Student: The target is a DUF2187 domain-containing protein from Lactobacillaceae: MAQISVGDRVKCQKNGNTDYDFYAKVEKIYENSAFVTITHYDLRDDINVAELQYRAVIALKKMKPAKPTAGEAKQLQAVSAAMLAE

The starting nanobody, numbered sequentially, is: QVQLVESGGGSVQAGGSLRLSCAASGSTISDYLMAWFRQAPGKGREGVAVIHNTPQYSDAVKGRFTISQDNAKNTLYLQMNSLKPEDTAMYYCAAIHLVYVLSVHRLPLGLAYWGQGTQVTVSS

Predicted complex (target, then binder):
Amino acid sequence: MAQISVGDRVKCQKNGNTDYDFYAKVEKIYENSAFVTITHYDLRDDINVAELQYRAVIALKKMKPAKPTAGEAKQLQAVSAAMLAE
Amino acid sequence: QVQLVESGGGSVQAGGSLRLSCAASGSTISDYLMAWFRQAPGKGREGVAVIHNTPQYSDAVKGRFTISQDNAKNTLYLQMNSLKPEDTAMYYCAAIHLVYVLSVHRLPLGLAYWGQGTQVTVSS
């Protein structure tokens, strides 16, 4: 099992509260689960994620360490560029 | 929710340097896209520098300004060198939580937290 620590970025399997897998930051670790803040998700889950207020408790077995995706890096750069072009 | 307080502004002659600070509280700035904006009298607000791990700069300040952050002190900095009179403005610190940056496909400036600003005045 990959080791998970507070502050880690993780990819989480959907767990019934969302329709798609998502990415999150680990905020607190429990015995078999973790409290996470959702950082990137499929837009089709927009309402589901808003209802969760970007928070979830996910089983440790349903998450694994993840690096930022190329899509997330591109989005971050695009938002950064837009802020500077204002 | 994060609160931002800028400091380090002042008056300086052209060619001089200033270092602005933005002390953050209530949240950890490593979770945010952090930025400096400025607004000169009679002009619109404009972006100066943005950082999350990698800095980016407006063309007007590239090579003269350096944005950085100290996560241990929860503080954002702007080192301003080779200052020009056109750099005269109120400088604002801004923060947008990464959850909004990565999840929203439009510019999320309406979701930003802003400081109250610090004045920089550069005389010739």

All structures and binding outcomes here are computed, not measured.

What happens in the first trial, with tyrosine 57 to lysine in CDR2 and proline 108 to alanine in CDR3?

Tutor: Predicted binding improves, making this the working design. Position 57 still only grazes the target's Leu84, while Ala108 gives up proline's contact with target Val79. The nanobody shifts: its Asp31 gains a salt bridge to Arg9, and its His97 reaches Thr37 and Ile38, though other contacts disappear. Removing a rigid proline may let the loop resettle, but neither substitution is tested alone.

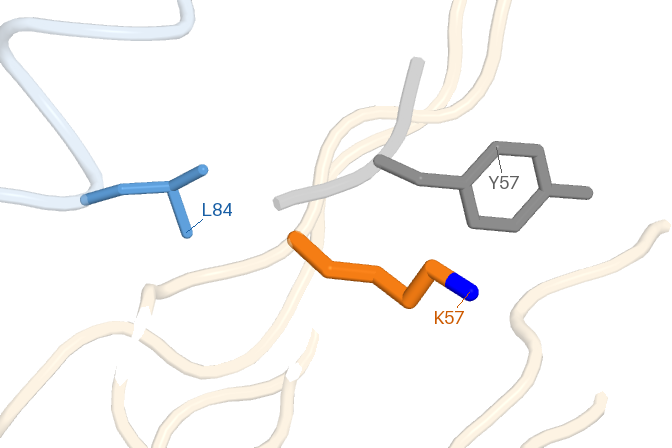
Tyrosine 57 to lysine near target Leu84, with the old side chain gray, the new one orange and target residues blue. The close-ups each come from a single predicted structure, whose polar contacts are dashed; the text goes by what most predictions agree on, which may be fewer bonds.

Student: What about aspartate 31 to arginine, arginine 106 to glycine and tyrosine 113 to methionine?

Tutor: Computed binding drops sharply, and no reliable pose emerges. Asp31 in CDR1 pairs with the target's Arg9 and Lys25, which would probably repel arginine. The other two positions have only marginal contacts, but could share the blame.

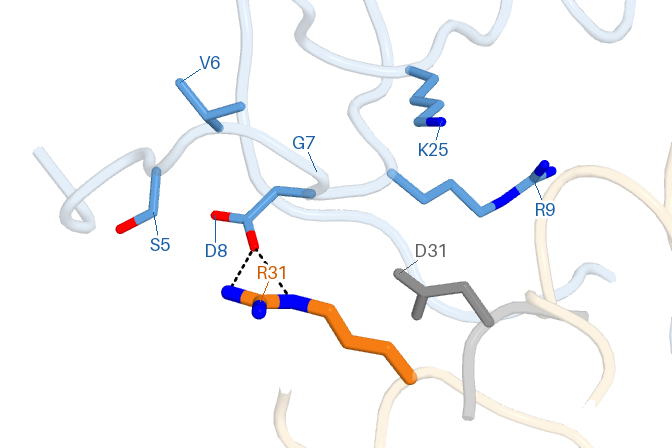
Aspartate 31 to arginine, with target Asp8, Arg9 and Lys25.

Student: And leucine 33 to isoleucine, in CDR1?

Tutor: That reduces predicted binding, so leucine stays. Isoleucine keeps the contact with target Met83 and adds Leu76, but the nanobody's framework Phe37 loses Met83. Branching nearer the backbone may disturb packing against this helix.

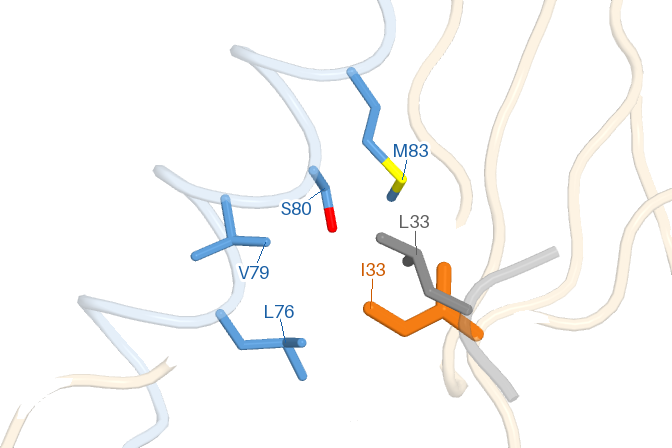
Leucine 33 to isoleucine, with target Leu76 and Met83.

Student: How does arginine 106 to glutamate fare in CDR3?

Tutor: Computed binding goes down, and arginine stays. Arginine brushes the target's Leu43 and Gln75, glutamate only Gln75. The nanobody's Gln56 gains Leu76, but its Leu107 loses Glu72. Perhaps that acidic target residue makes a nearby negative charge unwelcome.

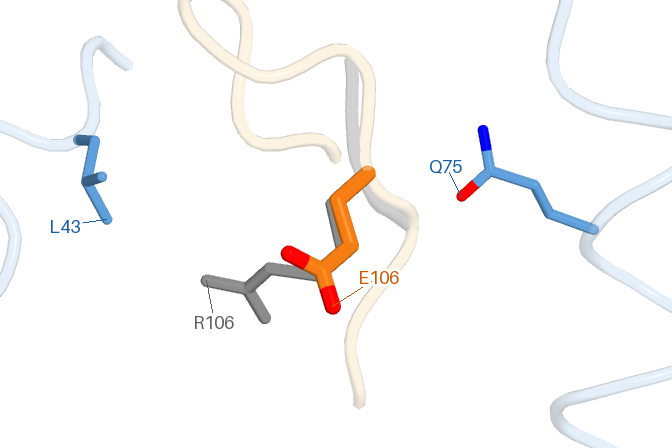
Arginine 106 to glutamate, with target Leu43 and Gln75.

Student: What does aspartate 31 to serine do?

Tutor: Predicted binding is improved, and Ser31 joins the working design. Salt bridges to the target's Arg9 and Lys25 give way to a hydrogen bond with Lys25, so the contacts alone don't explain the gain. Exposed salt bridges often contribute little, and serine may cost less to pull away from water.

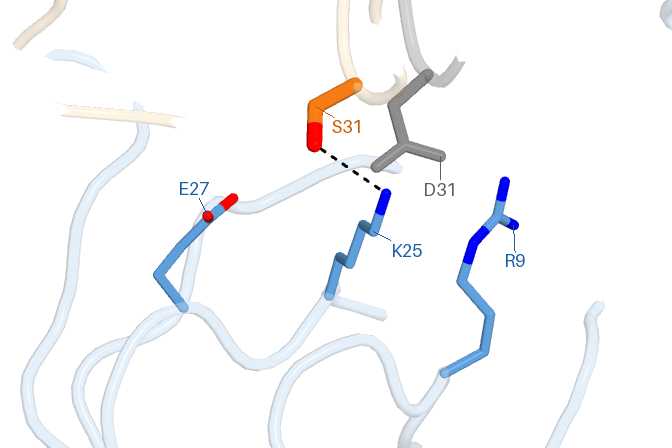
Aspartate 31 to serine, with target Arg9, Lys25 and Glu27.

Student: Next come histidine 97 to phenylalanine, valine 101 to isoleucine and glycine 110 to alanine, all in CDR3.

Tutor: Computed binding goes up, and all three carry forward. Phe97 still lies against the target's Thr37 and Tyr54, without histidine's hydrogen bond to the Ile38 backbone. Ile101 keeps valine's partners, Tyr41 and Leu43, and Ala110 rests on Tyr54, which glycine hardly reaches. Extra nonpolar surface plausibly helps, though the credit can't be divided.

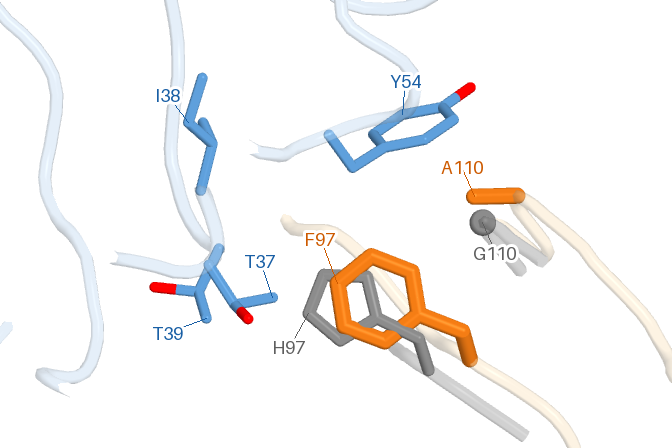
Histidine 97 to phenylalanine and glycine 110 to alanine, with target Thr37, Ile38 and Tyr54.

Student: What about serine 27 to tyrosine with tyrosine 32 to arginine, in CDR1?

Tutor: The pair lowers predicted binding and is dropped. Position 27 makes no lasting contact either way. Arg32 trades tyrosine's faint contact with target Arg55 for a salt bridge to target Glu27. That looks favorable, so the contacts leave the loss unexplained.

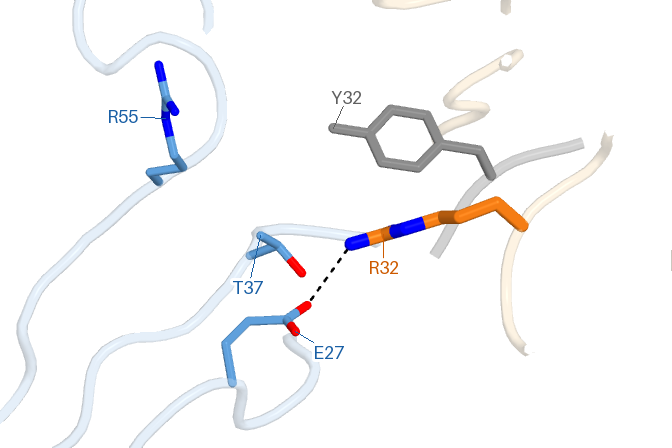
Tyrosine 32 to arginine, with target Glu27, Thr37 and Arg55.

Student: And lysine 57 back to tyrosine, with leucine 107 to methionine?

Tutor: Predicted binding improves, and both enter the working design. Tyr57 merely brushes target Leu84, where lysine has no stable contact. In CDR3, Met107 keeps leucine's packing on the target's Gln75 and Leu76 and its backbone hydrogen bond to Gln75, then adds Glu72 and Val79. Flexible methionine may follow this helix better, though its effect isn't isolated.

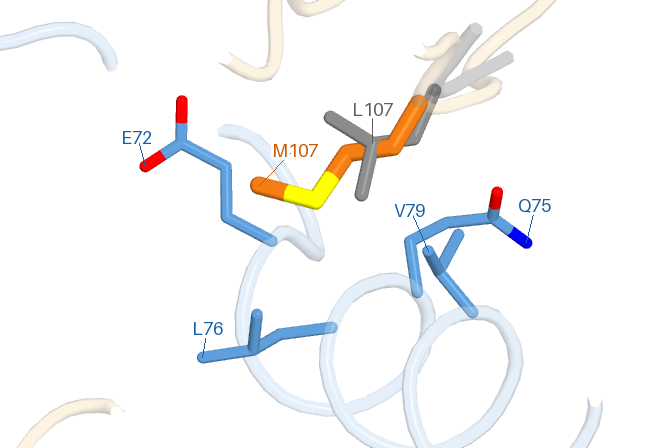
Leucine 107 to methionine, with target Glu72, Gln75, Leu76 and Val79.

Student: What happens with leucine 102 to phenylalanine, in CDR3?

Tutor: Computed binding falls steeply, so leucine remains. Both residues nestle against the target's Tyr23, His40 and Tyr41 and hydrogen-bond to Tyr41, backbone to backbone. The unchanged contacts offer no explanation, but a rigid ring may fit this site poorly.

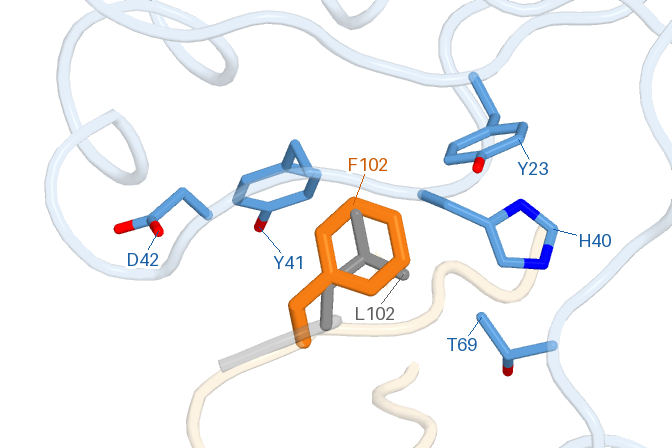
Leucine 102 to phenylalanine, with target Tyr23, His40 and Tyr41.

Student: How about histidine 105 to glycine and alanine 110 to glycine?

Tutor: Predicted binding is reduced, and neither is kept. Position 105 skims target Gln75 either way, while Gly110 loses most of alanine's contact with target Tyr54. The missing methyl group could matter, as could a floppier CDR3.

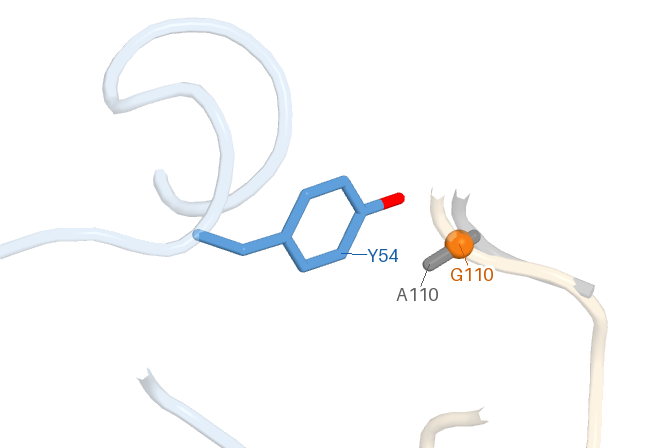
Alanine 110 to glycine, with target Tyr54.

Student: What follows from histidine 52 to arginine in CDR2 and tyrosine 100 to aspartate in CDR3?

Tutor: Computed binding plunges, leaving no trustworthy pose. In the working design, His52 sits on target Leu76. Tyr100 pairs its backbone with the target's Thr39 and Tyr41 and packs against His40, Ala70, Glu72 and Gln75. Aspartate would remove that ring and put negative charge near Glu72, although Arg52 may also hurt.

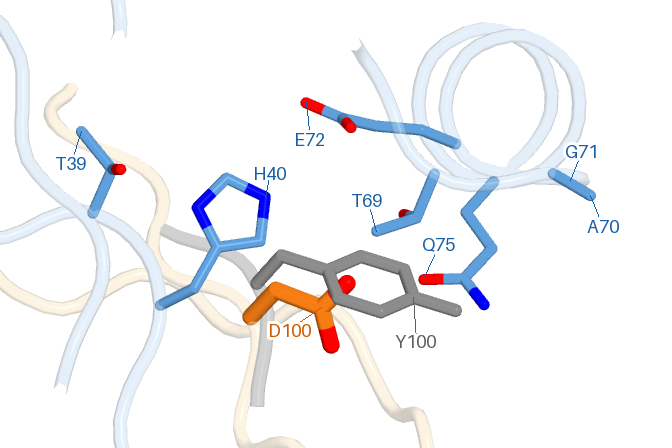
Tyrosine 100 to aspartate, with target Thr39, His40, Glu72 and Gln75.

Student: And serine 103 to lysine with methionine 107 to glutamate?

Tutor: Predicted binding is greatly reduced, again without a dependable pose. Ser103 hydrogen-bonds to the target's Leu43 backbone, a bond long lysine might not reproduce. Glu107 would bring charge against the target's nonpolar Leu76 and Val79, beside acidic Glu72. Either could be responsible, and both are discarded.

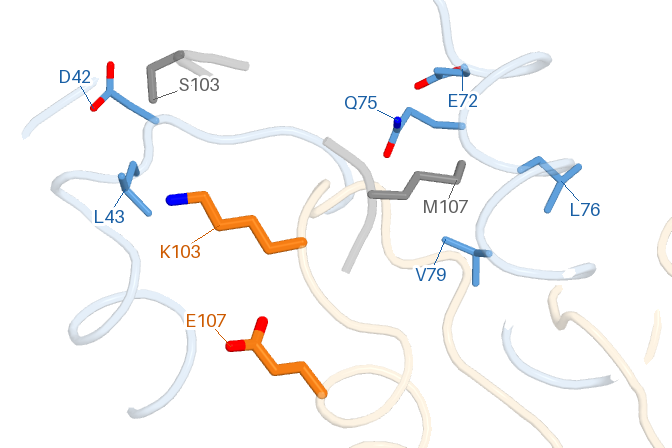
Methionine 107 to glutamate and serine 103 to lysine, overlaid on the earlier pose, with target Leu43, Glu72, Leu76 and Val79.

Student: What about histidine 52 to serine and histidine 105 to tyrosine?

Tutor: Computed binding goes far down, so both histidines stay. Ser52 still touches target Leu76, and Tyr105 engages target Gln75 more fully, through packing and a backbone hydrogen bond. CDR1 gains contacts, but the nanobody's Ser31 and Ser103 lose their hydrogen bonds and its Tyr100 loses Glu72. Local gains may come at the expense of the overall fit.

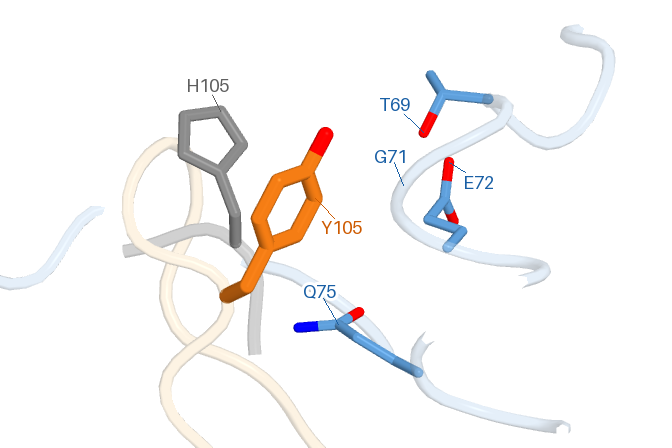
Histidine 105 to tyrosine, with target Glu72 and Gln75.

Student: Suppose phenylalanine 97 to histidine accompanies leucine 102 to phenylalanine?

Tutor: Predicted binding is much weaker, and the working design stands. His97 regains the hydrogen bond to target Ile38 but loses phenylalanine's contact with Thr39, while Phe102 keeps leucine's partners. Phe102 alone causes a large drop, so this says little about position 97.

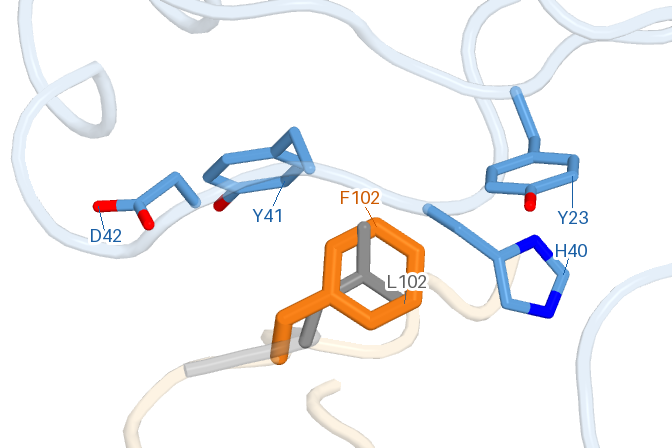
Leucine 102 to phenylalanine, with target Tyr23, His40, Tyr41 and Asp42.

Student: How do serine 31 to alanine and tyrosine 100 to isoleucine fare?

Tutor: Together they cut computed binding severely and are set aside. Ala31 cannot hydrogen-bond to target Lys25. Ile100 preserves the backbone pairing but loses the target's Ala70 and Gln75. Tyrosine's reach and serine's hydroxyl may both matter.

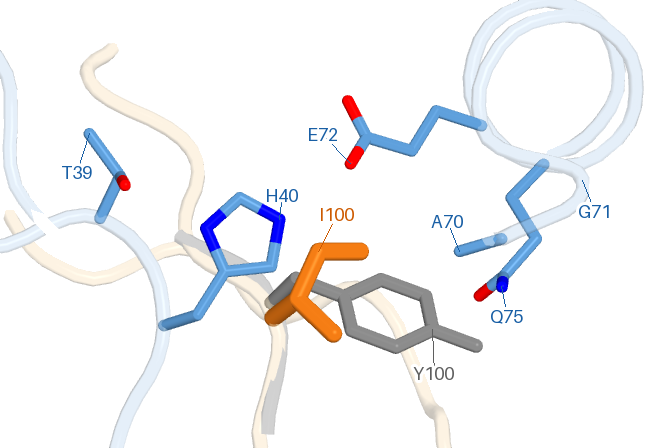
Tyrosine 100 to isoleucine, with target His40, Ala70, Glu72 and Gln75.

Student: And glutamine 56 to methionine in CDR2, with isoleucine 101 to tyrosine?

Tutor: Predicted binding goes up, and both are kept. Met56 exchanges glutamine's hydrogen bond to target Gln77 for packing on Ser80, Ala81 and Leu84, a largely nonpolar helical patch. Tyr101 retains the target's Tyr41 and Leu43 and extends to hydrogen-bond with Asp46. Either could drive the gain.

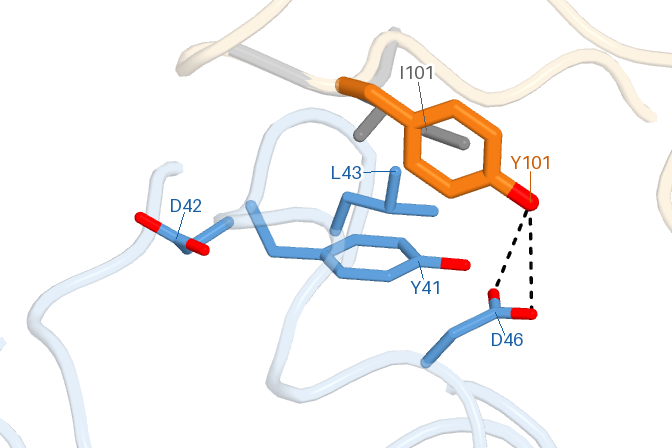
Isoleucine 101 to tyrosine, with target Tyr41, Leu43 and Asp46.

Student: Which design is best overall?

Tutor: That last one, with far better predicted binding than the start: QVQLVESGGGSVQAGGSLRLSCAASGSTISSYLMAWFRQAPGKGREGVAVIHNTPMYSDAVKGRFTISQDNAKNTLYLQMNSLKPEDTAMYYCAAIFLVYYLSVHRMALALAYWGQGTQVTVSS

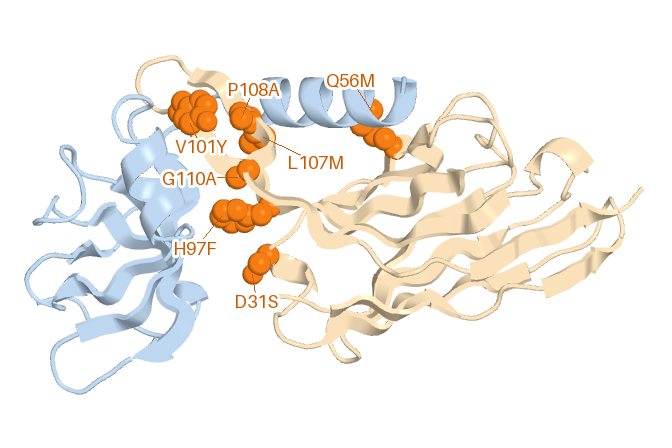
The final complex, with the target pale blue, the nanobody pale orange and side chains differing from the start as orange spheres.

Student: So what does this target want from a binder?

Tutor: The predictions favor a CDR3 that pairs its backbone with the target's Thr39 and Tyr41, with a large ring at nanobody position 100, leucine at 102 and tyrosine at 101 reaching Asp46. Nonpolar Phe97, Val99, Ala110 and Leu111 cover the target's Tyr54. Along the target helix from Glu72 to Leu84, they favor hydrophobic packing from Val50, Met56, Ile96 and Met107, alongside His52. Small, polar Ser31 suits the target's Lys25.

The clearest substitutions to avoid are phenylalanine at 102, isoleucine at 33 and glutamate at 106, each of which lowers predicted binding alone. Combined substitutions also argue, less directly, against arginine at 31, acidic residues at 100 or 107, and extra glycines in CDR3.